The target was the flagellar transcriptional regulator FlhD from Acidovorax sp.

Target sequence: MTSEQLLAEIREANLTYLMLAQTLIRQDKAEAVFRLGLNEEAADILASLSAAQVLKLASRNTLLCSFRVDDELVWSLLTSHNTPRKAASEATNTLHANILMASRVSEVL

Starting minibinder: SKAELRRMANLPEARALIRDSARRFVAALRGGNLQGVLKAMAEFRRKLYDLFKRKGLSEPDIQLAIAIAIGFLYDEMESILDRQK

All structures and changes in binding described here came from computation, not from measurement.

Under the first replacements, binder Tyr74 to Met and Met77 to Val, the predicted affinity moved slightly downward. On helix 4, Tyr74 had lain against target Arg11 and Leu55, whereas methionine kept only Arg11. Val77 still met target Leu55, but binder Leu81 lost it. Thinner packing around that leucine probably explained the loss, and the starting sequence remained the working design.

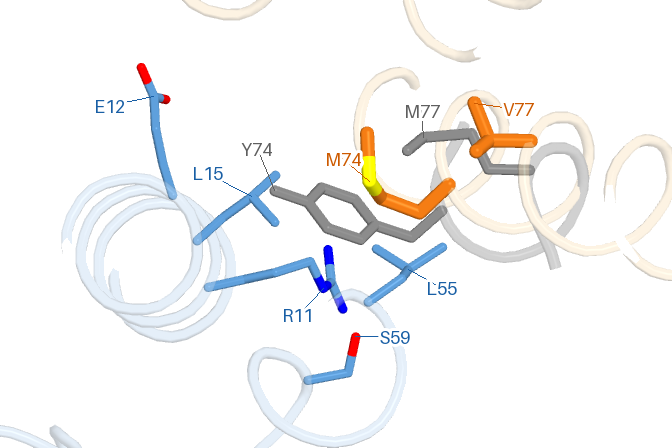
Tyr74 to Met and Met77 to Val, with old side chains gray, new ones orange, and target Arg11, Glu12, Leu15, Leu55 and Ser59 blue. The close-ups each come from a single predicted structure, whose polar contacts are dashed; the description keeps to bonds found in a majority of the models.

Carrying Met41 to Arg and Leu64 to Glu, the modelled complex appeared slightly more stable. On helix 3, Met41 had only grazed target Glu12; arginine packed against it and hydrogen-bonded to its backbone and to target Thr16. On helix 4, Leu64 had rested on target Thr2 and Glu4, while glutamate hydrogen-bonded to Thr2 and Gln5, despite the like charge of Glu4 nearby. Both replacements offered polar partners to a polar surface, and both entered the working design.

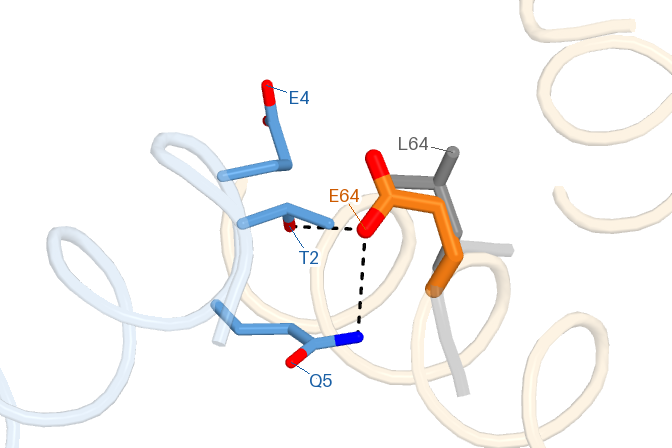
Leu64 to Glu beside target Thr2, Glu4 and Gln5.

Once Ala40 to Val and Tyr74 to Phe were introduced, the predicted interaction weakened. Position 40, on helix 3, made no lasting target contact either way. Phenylalanine kept target Arg11 and Leu55 and exchanged Leu15 for Glu12, while binder Arg41 traded its hydrogen bonds for a salt bridge to target Glu9. Either the missing hydroxyl or a branched valine disturbing the helix could have been responsible, and neither was kept.

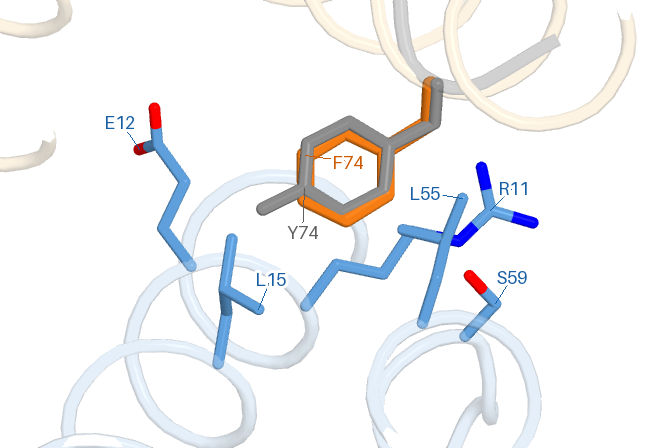
Tyr74 to Phe among target Arg11, Glu12, Leu15 and Leu55.

Glu64 to Ala with Tyr74 to Ser greatly weakened predicted binding. Alanine gave up the hydrogen bonds to target Thr2 and Gln5. Serine only brushed target Leu55, where the ring had covered Arg11, Leu15 and Leu55. Helix 4 thus seemed to lose both a polar anchor and a broad packing surface, although their costs could not be separated. The working design stood.

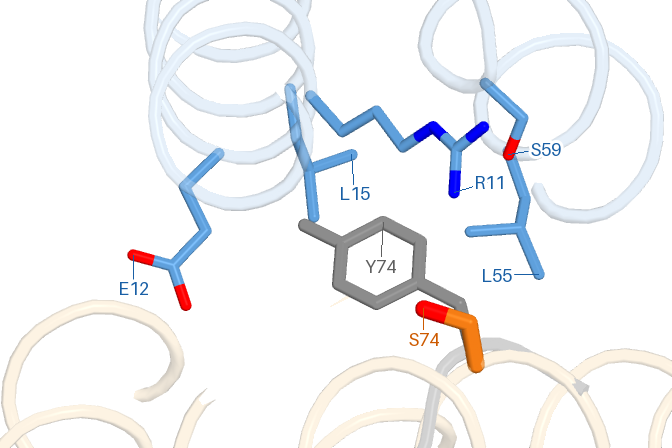
Tyr74 to Ser facing target Arg11, Leu15 and Leu55.

The next step, Leu38 to His and Arg45 to Asp on helix 3, roughly matched the working design in predicted affinity. Histidine packed against and hydrogen-bonded to target Thr16, which leucine had hardly reached. Aspartate, however, lost the salt bridges that Arg45 had made to target Glu9 and Glu12. A gain may have offset a loss, and the pair was set aside.

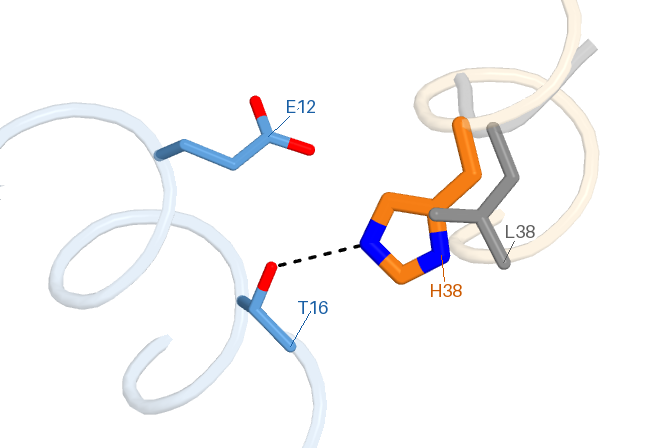
Leu38 to His near target Glu12 and Thr16, with the old binder superimposed on the new pose.

Under Glu64 to Ser and Glu78 to Leu, the computed affinity hardly moved. Serine fell short of hydrogen-bonding to target Thr2 and Gln5. Further along helix 4, Leu78 retained the glutamate's contact with target Leu55 and added Lys56. Either this packing compensated or the hydrogen bonds were worth little. Neither replacement was carried forward.

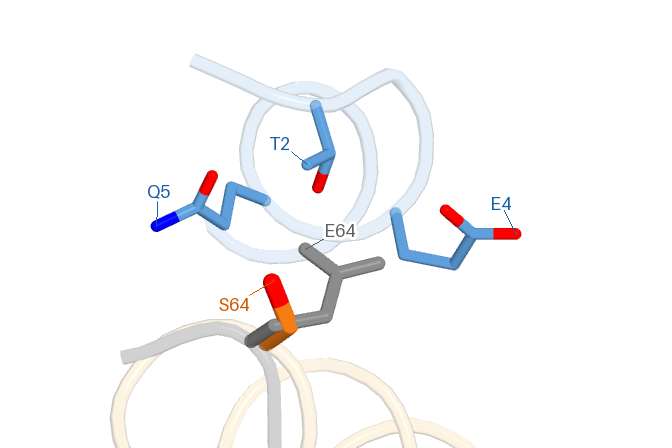
Glu64 to Ser beside target Thr2, Glu4 and Gln5.

With Arg30 to Asn on helix 2 and Asn33 to Asp in the following loop, the complex was predicted to be slightly more stable. Before and after, position 30 only skimmed target Ala51, and position 33 target Met19. Nearby, binder Leu29 gained target Leu15 but lost Ala51 and Val54. The contacts offered no clear explanation for the improvement, but both replacements joined the working design.

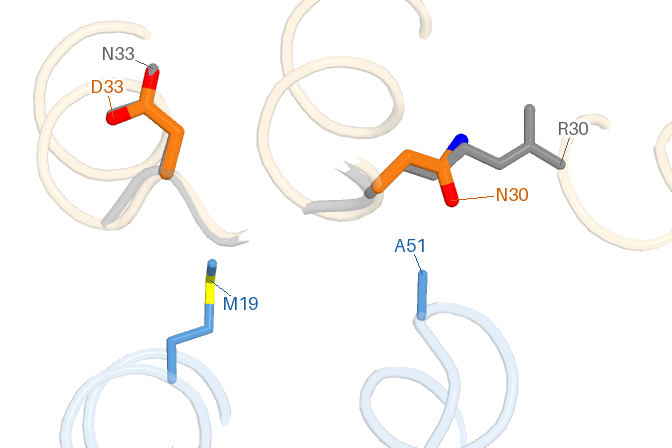
Arg30 to Asn and Asn33 to Asp near target Met19 and Ala51.

Once Leu38 to Asn and Gln63 to Glu were in place, the modelled interaction persisted essentially unaltered. Both positions stayed peripheral, 38 just reaching target Thr16 and 63, on helix 4, just reaching target Gln5. Binder Arg41 picked up a hydrogen bond to Thr16 while losing its salt bridge to target Glu12, perhaps an even exchange. The pair was not retained.

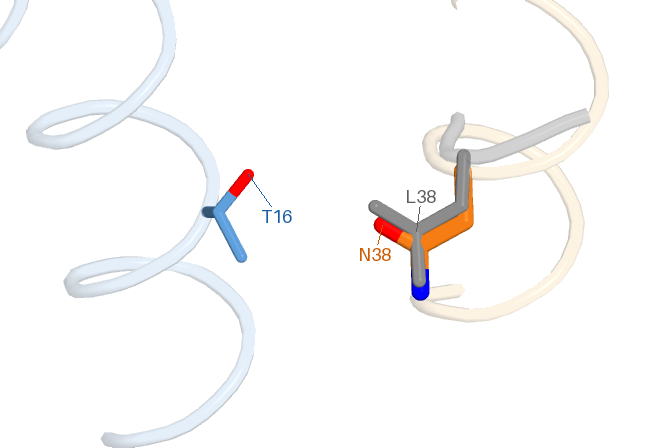
Leu38 to Asn next to target Thr16.

Leu34 to Tyr with Tyr74 to Gln sharply weakened predicted binding and was discarded. On helix 3, Tyr34 kept the leucine's contacts with target Thr16 and Leu20 and added Met19. Gln74 held on to target Arg11 but lost Leu55. This echoed the earlier steps that removed the ring at 74, suggesting that a flexible polar chain served this partly hydrophobic site poorly, though the bulkier residue at 34 might also have fitted badly.

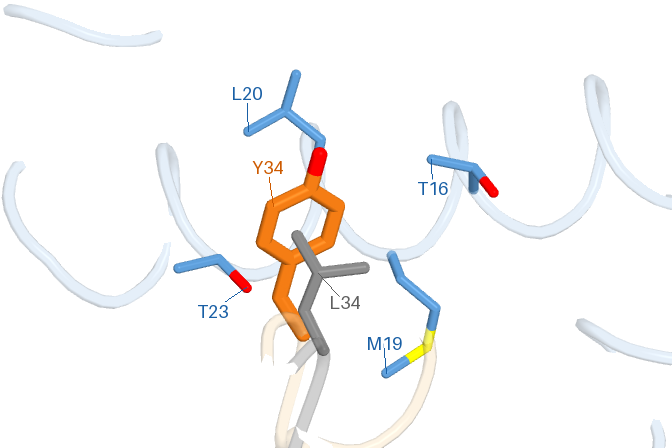
Leu34 to Tyr against target Thr16, Met19, Leu20 and Thr23.

The combination of Arg41 to Asn and Tyr74 to Trp came out about level with the working design in the predictions. Tryptophan extended the tyrosine's footprint on target Arg11 and Leu55 to Leu15, Ala58 and Ser59. Asparagine hydrogen-bonded to target Glu12, but gave up the arginine's salt bridges to Glu9 and Glu12. The larger ring seemed to fit and may have balanced the lost charge pairing. The working design stayed as it was.

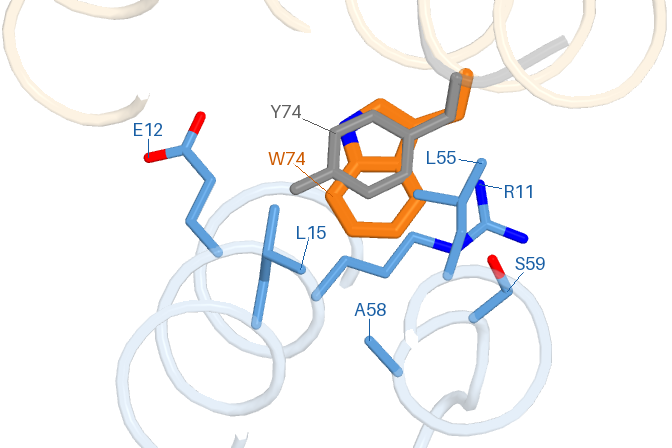
Tyr74 to Trp among target Arg11, Leu15, Leu55, Ala58 and Ser59.

Under Val37 to Leu and Lys85 to Gln, the predicted affinity moved upward. On helix 3, valine had packed against target Met19 alone, whereas the longer leucine also reached Leu15. At the binder's C terminus, lysine and glutamine alike made only glancing contact with target Ala52. Elsewhere, binder Leu29 regained target Ala51, and binder Ile70 met target Glu12. Better filling of the hydrophobic patch was a plausible cause, although Leu37 was never tested alone. Both replacements went into the working design.

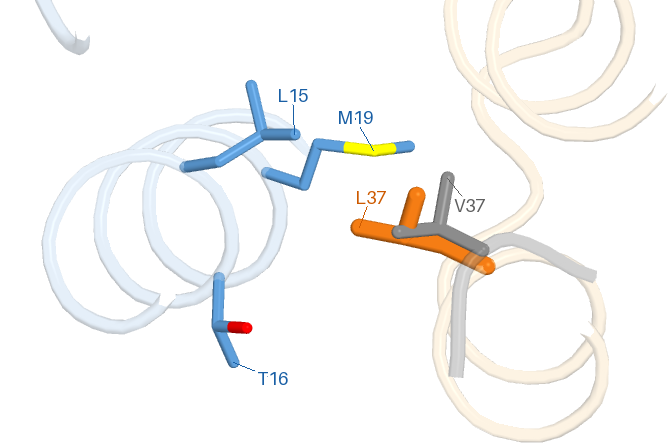
Val37 to Leu facing target Leu15, Thr16 and Met19.

Carrying Asn30 to Glu and Tyr74 to Phe, the modelled complex appeared about as stable as the working design, which was left unchanged. Position 30 remained at the fringe of target Ala51, and phenylalanine reproduced the tyrosine's packing on target Arg11, Glu12, Leu15 and Leu55. The hydroxyl therefore looked dispensable here. That cast some suspicion on Val40 in the earlier phenylalanine variant, although the surrounding sequence had since changed.

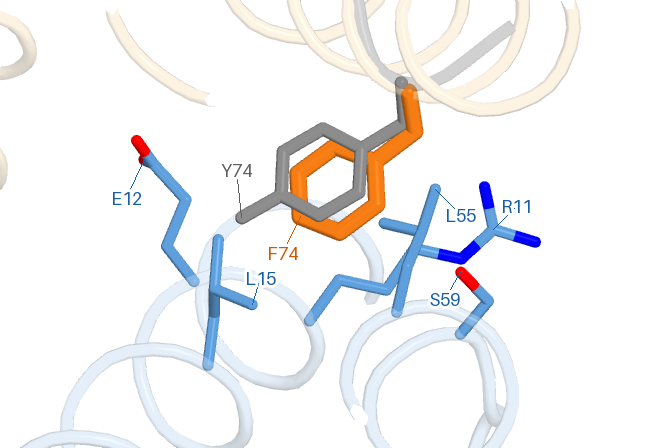
Tyr74 to Phe with target Arg11, Glu12, Leu15, Leu55 and Ser59.

Once Lys2 to Asn and Leu29 to Met were introduced, the predicted interaction remained much the same. On helix 1, asparagine lost the lysine's salt bridge to target Glu4, but binder Arg6 took it over. On helix 2, methionine kept the leucine's contacts with target Leu15, Met19 and Ala51 and reached on to Val54 and Leu55. The wider contact brought no evident benefit, possibly because a flexible chain costs more to order, and the pair was dropped.

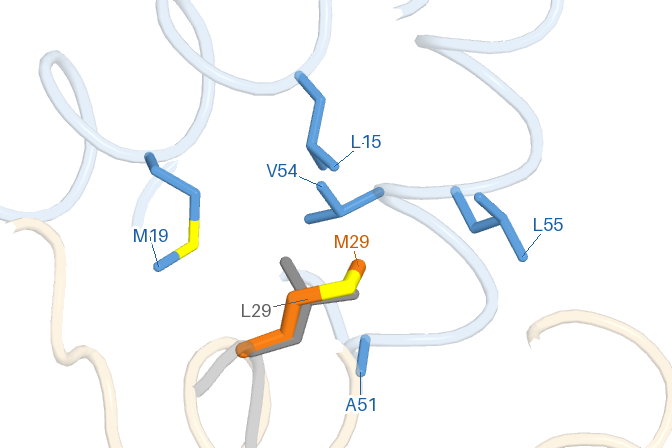
Leu29 to Met among target Leu15, Met19, Ala51, Val54 and Leu55.

Lys2 to Glu with Arg23 to Glu left predicted binding essentially unchanged. Position 23, on helix 2, had no persistent target contact with either side chain. Position 2 again lost its salt bridge to target Glu4, and binder Arg6 again stepped in, which may explain why reversing the charge was tolerated. These replacements were not adopted.

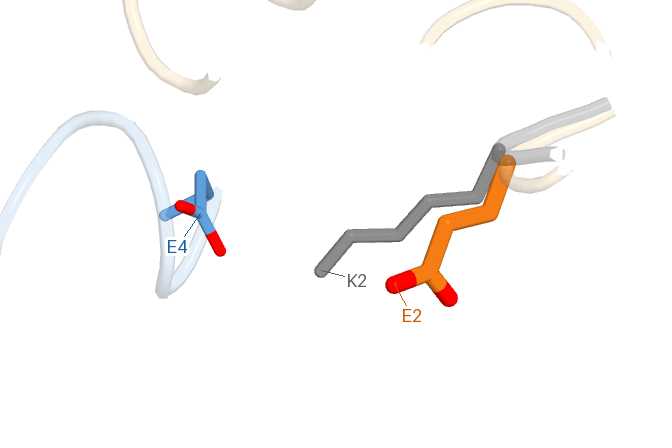
Lys2 to Glu near target Glu4.

The best design overall carried Arg30 to Asn, Asn33 to Asp, Val37 to Leu, Met41 to Arg, Leu64 to Glu and Lys85 to Gln. It was predicted to bind far better than the start, with a confidently modelled interface.

Final sequence: SKAELRRMANLPEARALIRDSARRFVAALNGGDLQGLLKARAEFRRKLYDLFKRKGLSEPDIQEAIAIAIGFLYDEMESILDRQQ

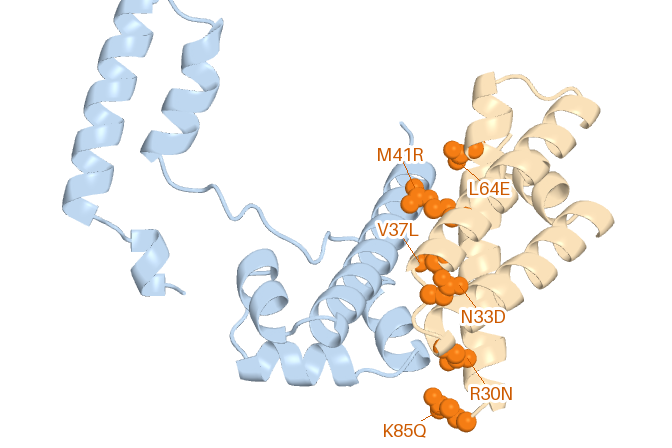
The whole final complex, with the target pale blue, the binder pale orange and side chains that differ from the start as orange spheres.

Taken together, the predictions favored hydrophobic cover over target Leu15, Met19, Leu20, Ala51 and Leu55, supplied by binder Phe25, Leu29, Leu34, Leu37, Met77 and Leu81. At binder position 74 they favored an aromatic ring spanning target Arg11 and Leu55: tyrosine served, and phenylalanine and tryptophan each appeared in a variant that held level. The polar side of the site suited arginines at binder positions 41 and 45, facing target Glu9 and Glu12, and a hydrogen-bonding glutamate at 64, facing target Thr2 and Gln5, though each could be exchanged without net loss when contacts were added elsewhere. Binder positions 2, 23, 38 and 63 appeared tolerant. The main thing to avoid was a non-aromatic residue at 74, since every variant with one was predicted to bind less well, and the largest losses came in the pairs that put serine or glutamine there.